# Minibinder design against 6-carboxy-5,6,7,8-tetrahydropterin synthase

The target is 6-carboxy-5,6,7,8-tetrahydropterin synthase from Limosilactobacillus.

Target sequence: MENELYKLSFFVNASHMVNINGKLSSKHPHTFEIVCYIKSKGFVAFEEMENNINQILNQLNNHYLNELDAFKEKNPTLENISRLLFKVIGINLESIRCNLVRIEVSESPVRSFVIDNQK

Starting binder: RRFTLEEIYAAASPEKRPVIDMLMLLFAMSVRRVERELGDSPEGREEREALREFYYEKAREVLN

Co-folded model of the target and the binder:
């Protein structure tokens, strides 16, 4: 039974403003979709994984991301949001014997960033 | 050996601080939960110590 993973989807409502090529965008509200692919050691209930991840996502939900301390050094671009979430969610899932194998963060149905840490 | 929070933050680059800040927030939330559920019981003290060991070690690993 190789590559068996749990797939969990979450939605976060947040806004951000990013500077692209010297052009400052206006403040954009988004519904971000966060998809986590999780490998567990033994049985772990869906609710346990969901509660673990929501502890983190609740810090972003309904916020203007640019004002958060987490984004003071780096603008909250899709890529930087994804990198932060992959690291923090990955670490926190270890507390319940789970490993985050892959994250997909979507700012719209057609714009996503994917981080995959297989091995 | 155990690391103090001051030692961890003194070593953290600005780029790594957001991750460490979120880990410490998660630690604080977990400690508060254990305090509500178990108080000063021996079980509560053991759980809070285990939480400290976990989150401080993970924060140190971020420094590397």
């Amino acid at each position: 039974m190789e590559n068996e993973l749990y797939k969990l989807s979450f939605f976060v409502n947040a806004s951000h403003m990013v500077n692209i090529n010297g052009k400052l965008s206006s403040k954009h509200p988004h519904t971000f979709e966060i998809v986590c692919y999780i490998k567990s050691k033994g049985f772990v209930a869906f609710e346990e994984m969901e509660n673990n991840i929501n502890q983190i996502l609740n810090q972003l939900n309904n916020h203007y991301l640019n004002e958060l301390d987490a984004f003071k050094e780096k603008n909250p671009t899709l890529e930087n949001i994804s990198r932060l979430l992959f690291k923090v969610i990955g670490i926190n899932l270890e507390s319940i014997r789970c490993n985050l194998v892959r994250i997909e963060v979507s700012e719209s149905p057609v714009r996503s960033f994917v981080i995959d840490n297989q091995k | 050996r155990r690391f103090t929070l001051e030692e961890i933050y003194a070593a953290a680059s600005p780029e790594k601080r957001p991750v460490i800040d979120m880990l410490m927030l998660l630690f604080a939330m977990s400690v508060r939960r254990v305090e509500r559920e178990l108080g000063d019981s021996p079980e509560g003290r053991e759980e809070r110590e285990a939480l400290r060991e976990f989150y401080y070690e993970k924060a140190r690993e971020v420094l590397n």

All structures and outcomes here are computed, and none comes from a binding measurement.

1. With asparagine in place of Pro18, in the binder's second helix, the modelled interface deteriorates. Proline rests against the target's loop residue Ala70. Asparagine keeps that contact and adds a hydrogen bond to the Ala70 backbone, but binder Glu15 slips off target Lys74. The new bond may not repay the cost of drawing a polar group out of water. The starting design remains the template.

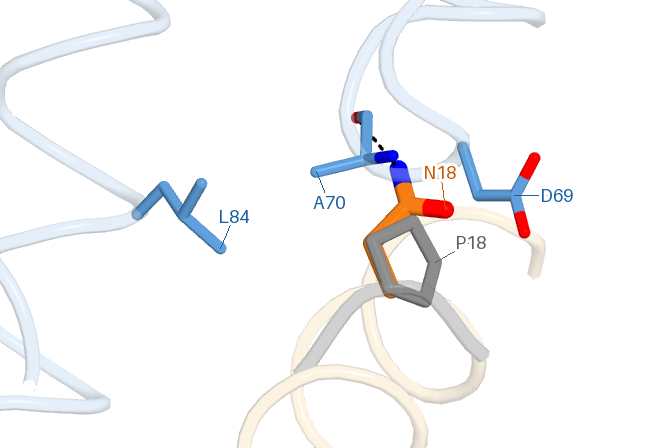
Asparagine in place of Pro18 near Asp69, Ala70 and Leu84, with the old side chain gray, the new one orange and target residues blue. Here and below, any dashes link polar atoms that lie close in one sampled model; the text follows the consensus of the predictions, so the two can differ.

2. Leucine in place of Glu15, also in the second helix, makes the modelled interface deteriorate. Both side chains lie against target Lys74, but leucine has no negative charge to complement it, which may explain the loss. The template is unchanged.

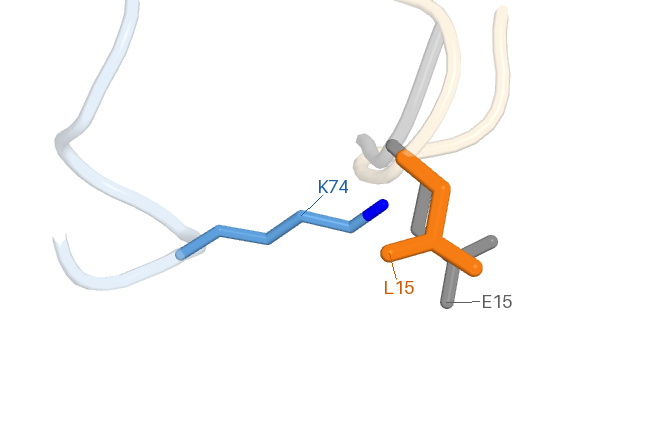
Leucine in place of Glu15, beside target Lys74.

3. Asparagine goes in place of Ser30, further along that helix, and the modelled interface improves. Serine has no stable contact with the target, whereas the longer amide reaches target Gln55 and hydrogen-bonds to it. This apparently outweighs a lost contact between binder Glu15 and target Lys74. The variant becomes the template.

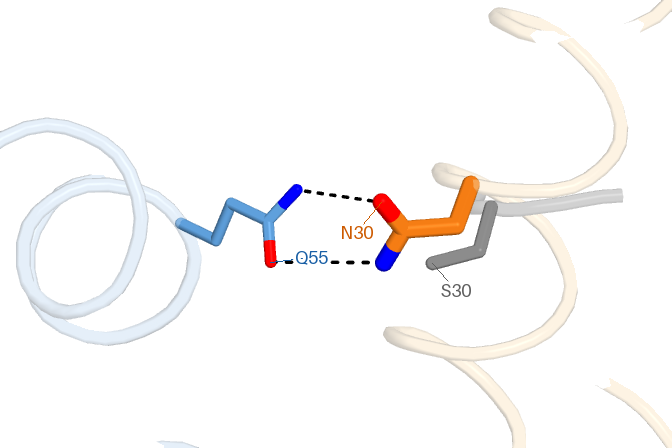
Asparagine in place of Ser30, beside target Gln55.

4. With phenylalanine in place of Leu26, the modelled interface deteriorates sharply. Leucine, on the second helix, fits against the target's helical residues Gln55, Ile56 and Asn92. The variant cannot be placed reliably on the target, perhaps because a rigid ring does not fit that space. Leu26 stays.

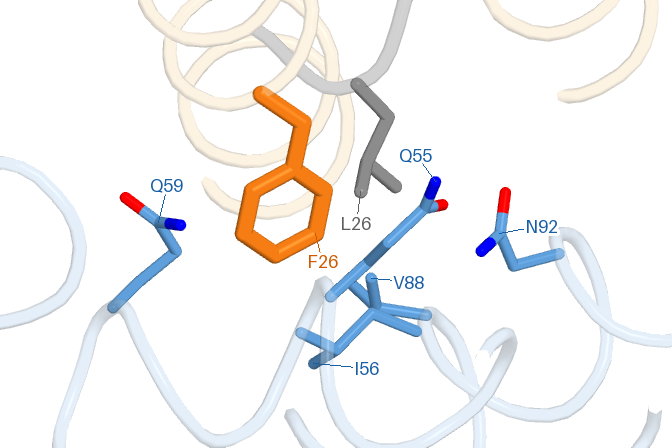
Phenylalanine in place of Leu26, with target Gln55, Ile56, Gln59, Val88 and Asn92.

5. Tryptophan in place of Leu26 brings a large deterioration in the modelled interface. Again no dependable binding arrangement emerges. Both aromatic replacements are hydrophobic, so size and shape are the likelier problem. The template keeps its leucine.

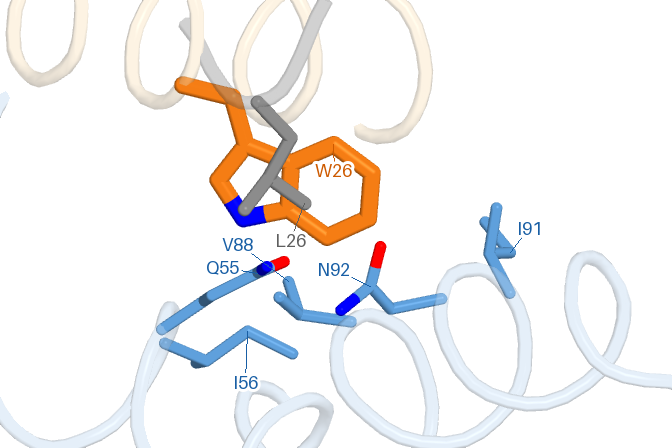
Tryptophan in place of Leu26, with target Gln55, Ile56, Val88, Ile91 and Asn92.

6. Leucine takes the place of Lys58, in the binder's third helix, and the modelled interface deteriorates greatly. Lysine lays its hydrocarbon stem on target Ile91 and forms a salt bridge with target Glu94. Leucine cannot supply the charge, a plausible cause, although the variant's placement is too uncertain to read contacts from. Lys58 is retained.

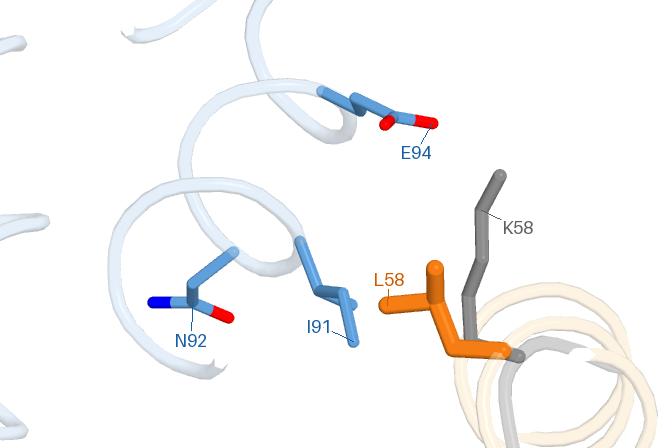
Leucine in place of Lys58, overlaid on the earlier design's pose near target Ile91, Asn92 and Glu94.

7. With isoleucine in place of Phe54, one turn earlier, the modelled interface deteriorates steeply. The ring lies against target Glu94 and Ser95, while the variant has no trustworthy position on the target. A shorter, branched side chain probably cannot cover the same surface. The template stands.

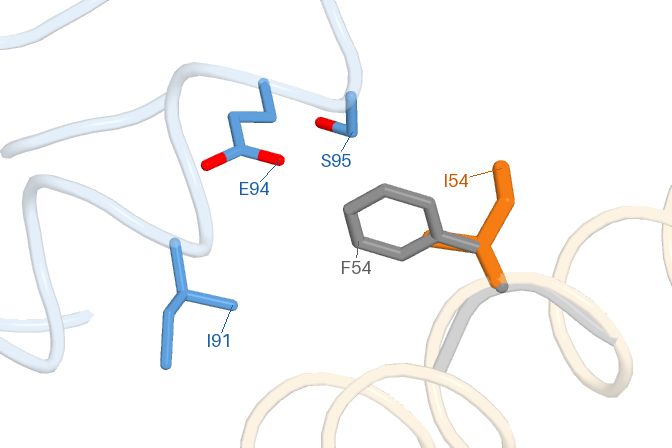
Isoleucine in place of Phe54, overlaid on the earlier design's pose near target Ile91, Glu94 and Ser95.

8. This round combines valine in place of Pro18, histidine in place of Phe54 and isoleucine in place of Val62. The modelled interface deteriorates. Valine adds target Asp69 to the Ala70 contact, histidine gives up Ser95 but hydrogen-bonds to the Ile91 backbone, and isoleucine settles against Lys87, which Val62 only grazes. Binder Glu15 gains a salt bridge to target Lys74, and binder Asn30 a hydrogen bond to target Asn92.

However, binder Val19 leaves target Lys87, and binder Met22 and Leu25 leave target Gln59. The polar gains seem not to cover this lost packing. No single replacement can be blamed, and none is kept.

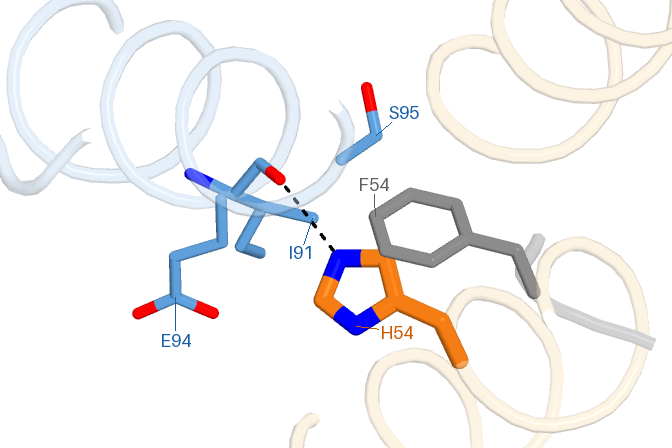
Histidine in place of Phe54, with target Ile91, Glu94 and Ser95.

9. Methionine in place of Leu23, lysine in place of Tyr55 and phenylalanine in place of Lys58 together make the modelled interface deteriorate severely. In the template, Leu23 and Lys58 touch target Ile91, Tyr55 hydrogen-bonds to target Asn92, and Lys58 pairs with target Glu94. The variant cannot be positioned with confidence. Losing the charge at position 58 may be enough, as round 6 suggests, but the effects cannot be separated. All three are dropped.

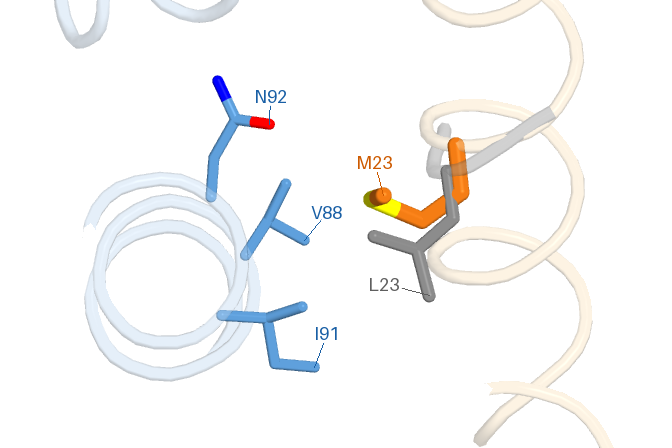
Methionine in place of Leu23, overlaid on the earlier design's pose near target Val88, Ile91 and Asn92.

10. With alanine in place of Leu63, at the end of the third helix, the modelled interface improves. Neither residue has a lasting contact with the target, so the contacts do not explain the gain. Ala63 joins Asn30 in the template.

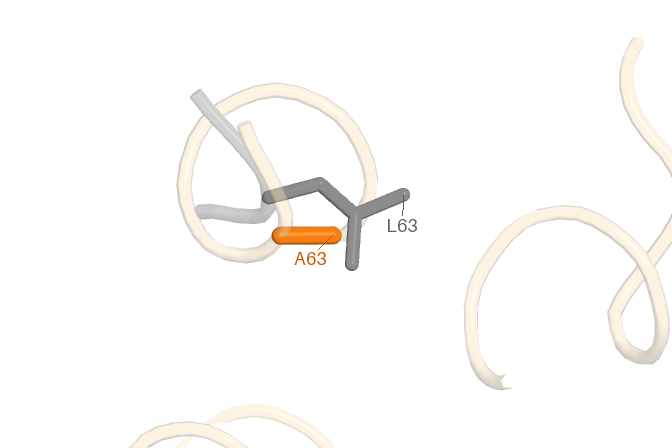
Alanine in place of Leu63, with no target residue near enough to be shown.

11. Phenylalanine goes in place of both Pro18 and Leu25, with arginine in place of Asn30, and the modelled interface deteriorates substantially. Phe18 spreads beyond target Ala70 to Leu68, Asp69 and Leu84, while binder Met22 loses its hold on Leu84. Phe25 touches target Gln59 just as leucine does, and Arg30 bonds to target Ser95 instead of Gln55. The ring at 18 may crowd Met22 out, though the round does not isolate that effect. The template is kept.

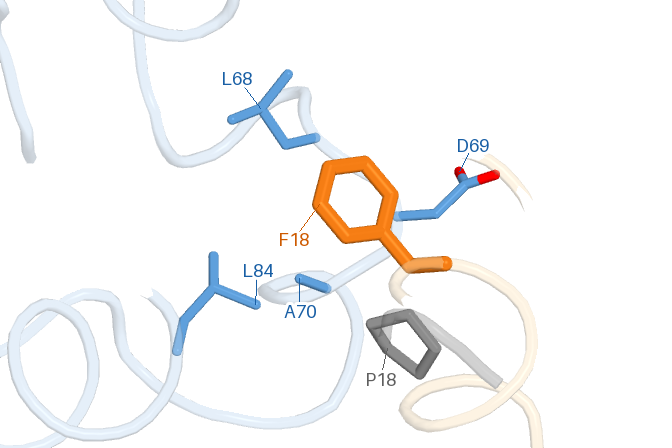
Phenylalanine in place of Pro18, with target Leu68, Asp69, Ala70 and Leu84.

12. Tryptophan in place of Phe54 causes the modelled interface to deteriorate. The larger ring keeps target Glu94 and Ser95 and also reaches Ile91, so no lost contact accounts for the result. Phenylalanine may simply match this surface better, and it stays.

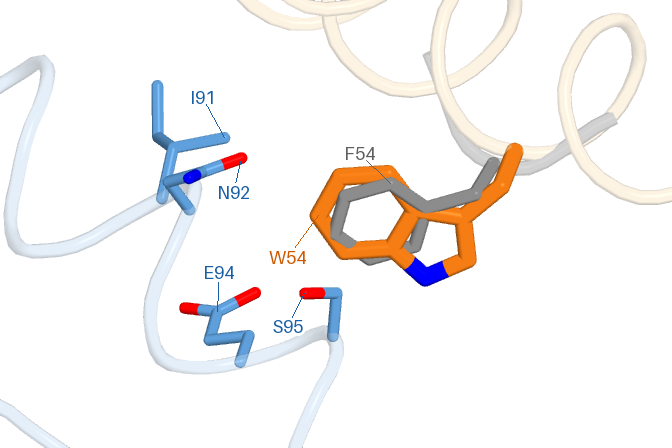
Tryptophan in place of Phe54, with target Ile91, Asn92, Glu94 and Ser95.

13. With aspartate in place of Glu15, the modelled interface is essentially unchanged. Both acids only brush target Lys74, so shortening the side chain while keeping its charge seems to matter little. The template retains Glu15.

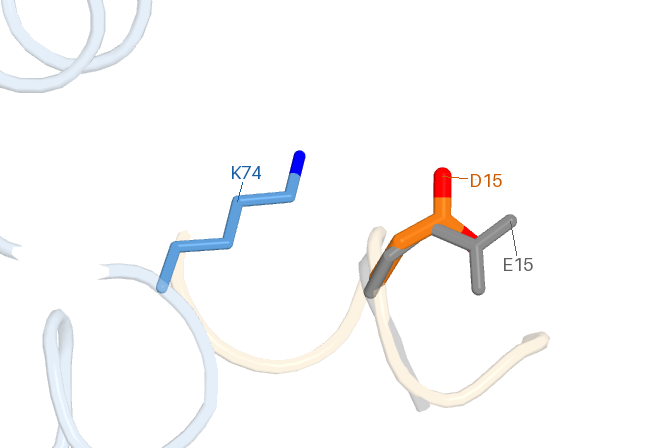
Aspartate in place of Glu15, beside target Lys74.

14. Alanine goes in place of both Val19 and Leu51, with arginine in place of Glu57. The modelled interface deteriorates by a wide margin. Valine sits against target Lys87 and Val88, which alanine scarcely reaches, and binder Asn30 loses its bond to target Gln55. Positions 51 and 57 have no persistent target contact before or after. Thinner packing at 19 is a plausible cause, but the other replacements could disturb the binder's own fold. None is carried forward.

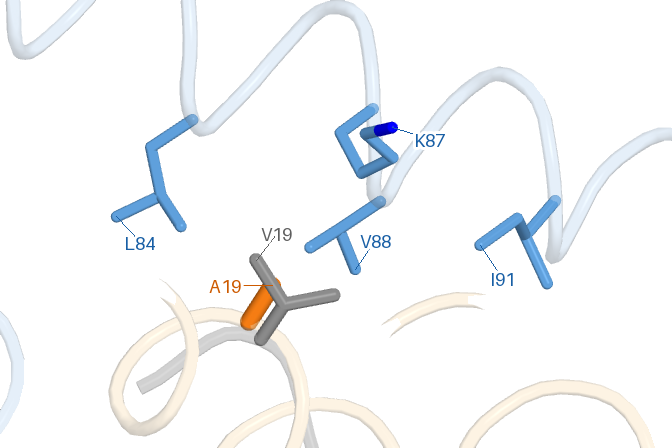
Alanine in place of Val19, with target Leu84, Lys87, Val88 and Ile91.

15. With aspartate in place of Glu15, glycine in place of Pro18 and serine in place of Asp21, the modelled interface improves. Asp15 still only skims target Lys74. Glycine trades proline's packing on target Ala70 for light contact with Asp69, Ala70 and Leu84, and serine comes just within reach of Asp69 and Ala70, where aspartate has no regular contact. Binder Met22 now also packs against target Ile56 and Ala70.

Removing bulk at 18 may let the helix settle closer, and removing the charge at 21 may ease repulsion from target Asp69. Since Asp15 alone makes little difference, the gain probably comes from one or both of these. All three enter the template.

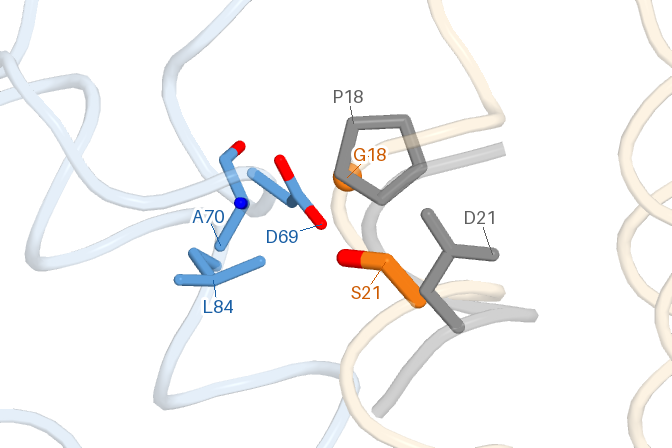
Glycine in place of Pro18 and serine in place of Asp21, with target Asp69, Ala70 and Leu84.

16. Isoleucine in place of Phe54, now in the updated template, makes the modelled interface deteriorate heavily. Phenylalanine here spans target Ile91, Glu94 and Ser95, while isoleucine holds only Ser95. Binder Val19 also loses target Val88, and binder Met22 loses target Ile56 and Gln59, despite a new hydrogen bond from binder Ser21 to target Asp69. The ring appears to help seat the whole binder, and it is retained.

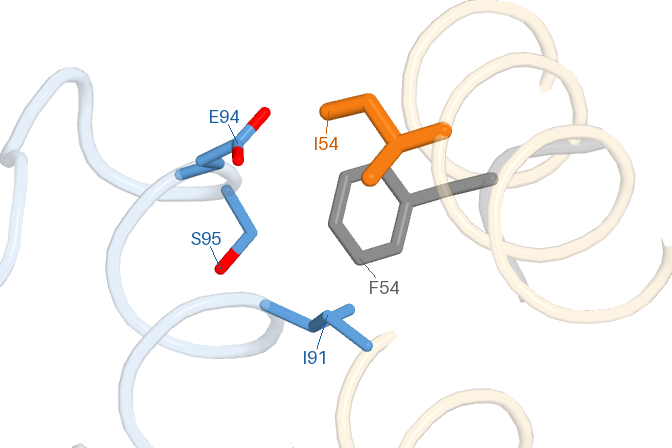
Isoleucine in place of Phe54, with target Ile91, Glu94 and Ser95.

The best design is the template from round 15, which carries Asp15, Gly18, Ser21, Asn30 and Ala63. Its interface is predicted with confidence and is greatly improved over the start.

Final binder: RRFTLEEIYAAASPDKRGVISMLMLLFAMNVRRVERELGDSPEGREEREALREFYYEKAREVAN

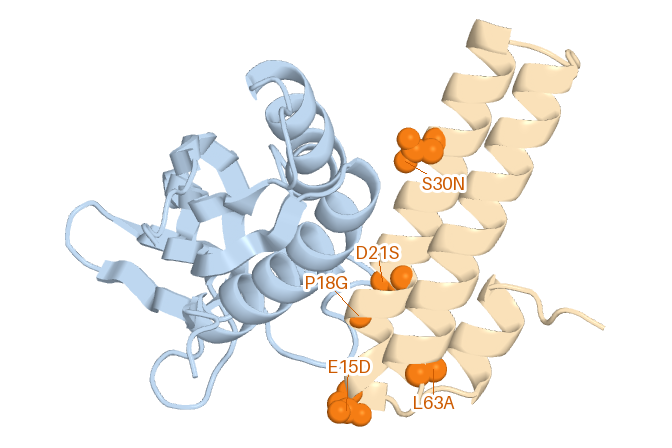
The final complex, with the target pale blue, the binder pale orange and the side chains that differ from the start as orange spheres.

For this target, the predictions favor aliphatic side chains along the binder's second helix. Val19, Met22, Leu23 and Leu26 cover a largely hydrophobic patch that includes target Ile56, Leu84, Val88 and Ile91. Beside it, they favor asparagine at binder position 30 to bond with target Gln55. On the third helix, they favor phenylalanine at 54 and lysine at 58, both against target Ile91 and Glu94. Binder Tyr55 bonds to target Asn92, though it is never varied alone. Facing the target's loop, the preferred combination is an acid at 15 with small, uncharged residues at 18 and 21.

The predictions argue against aromatic rings at binder position 26, isoleucine or tryptophan at 54, leucine at 15 or 58, and asparagine at 18. Shrinking Val19 and adding bulk at 18 also look unfavorable, on the weaker evidence of combined replacements. Extra contacts are not enough in themselves, especially when they come at the expense of packing by Val19 and Met22.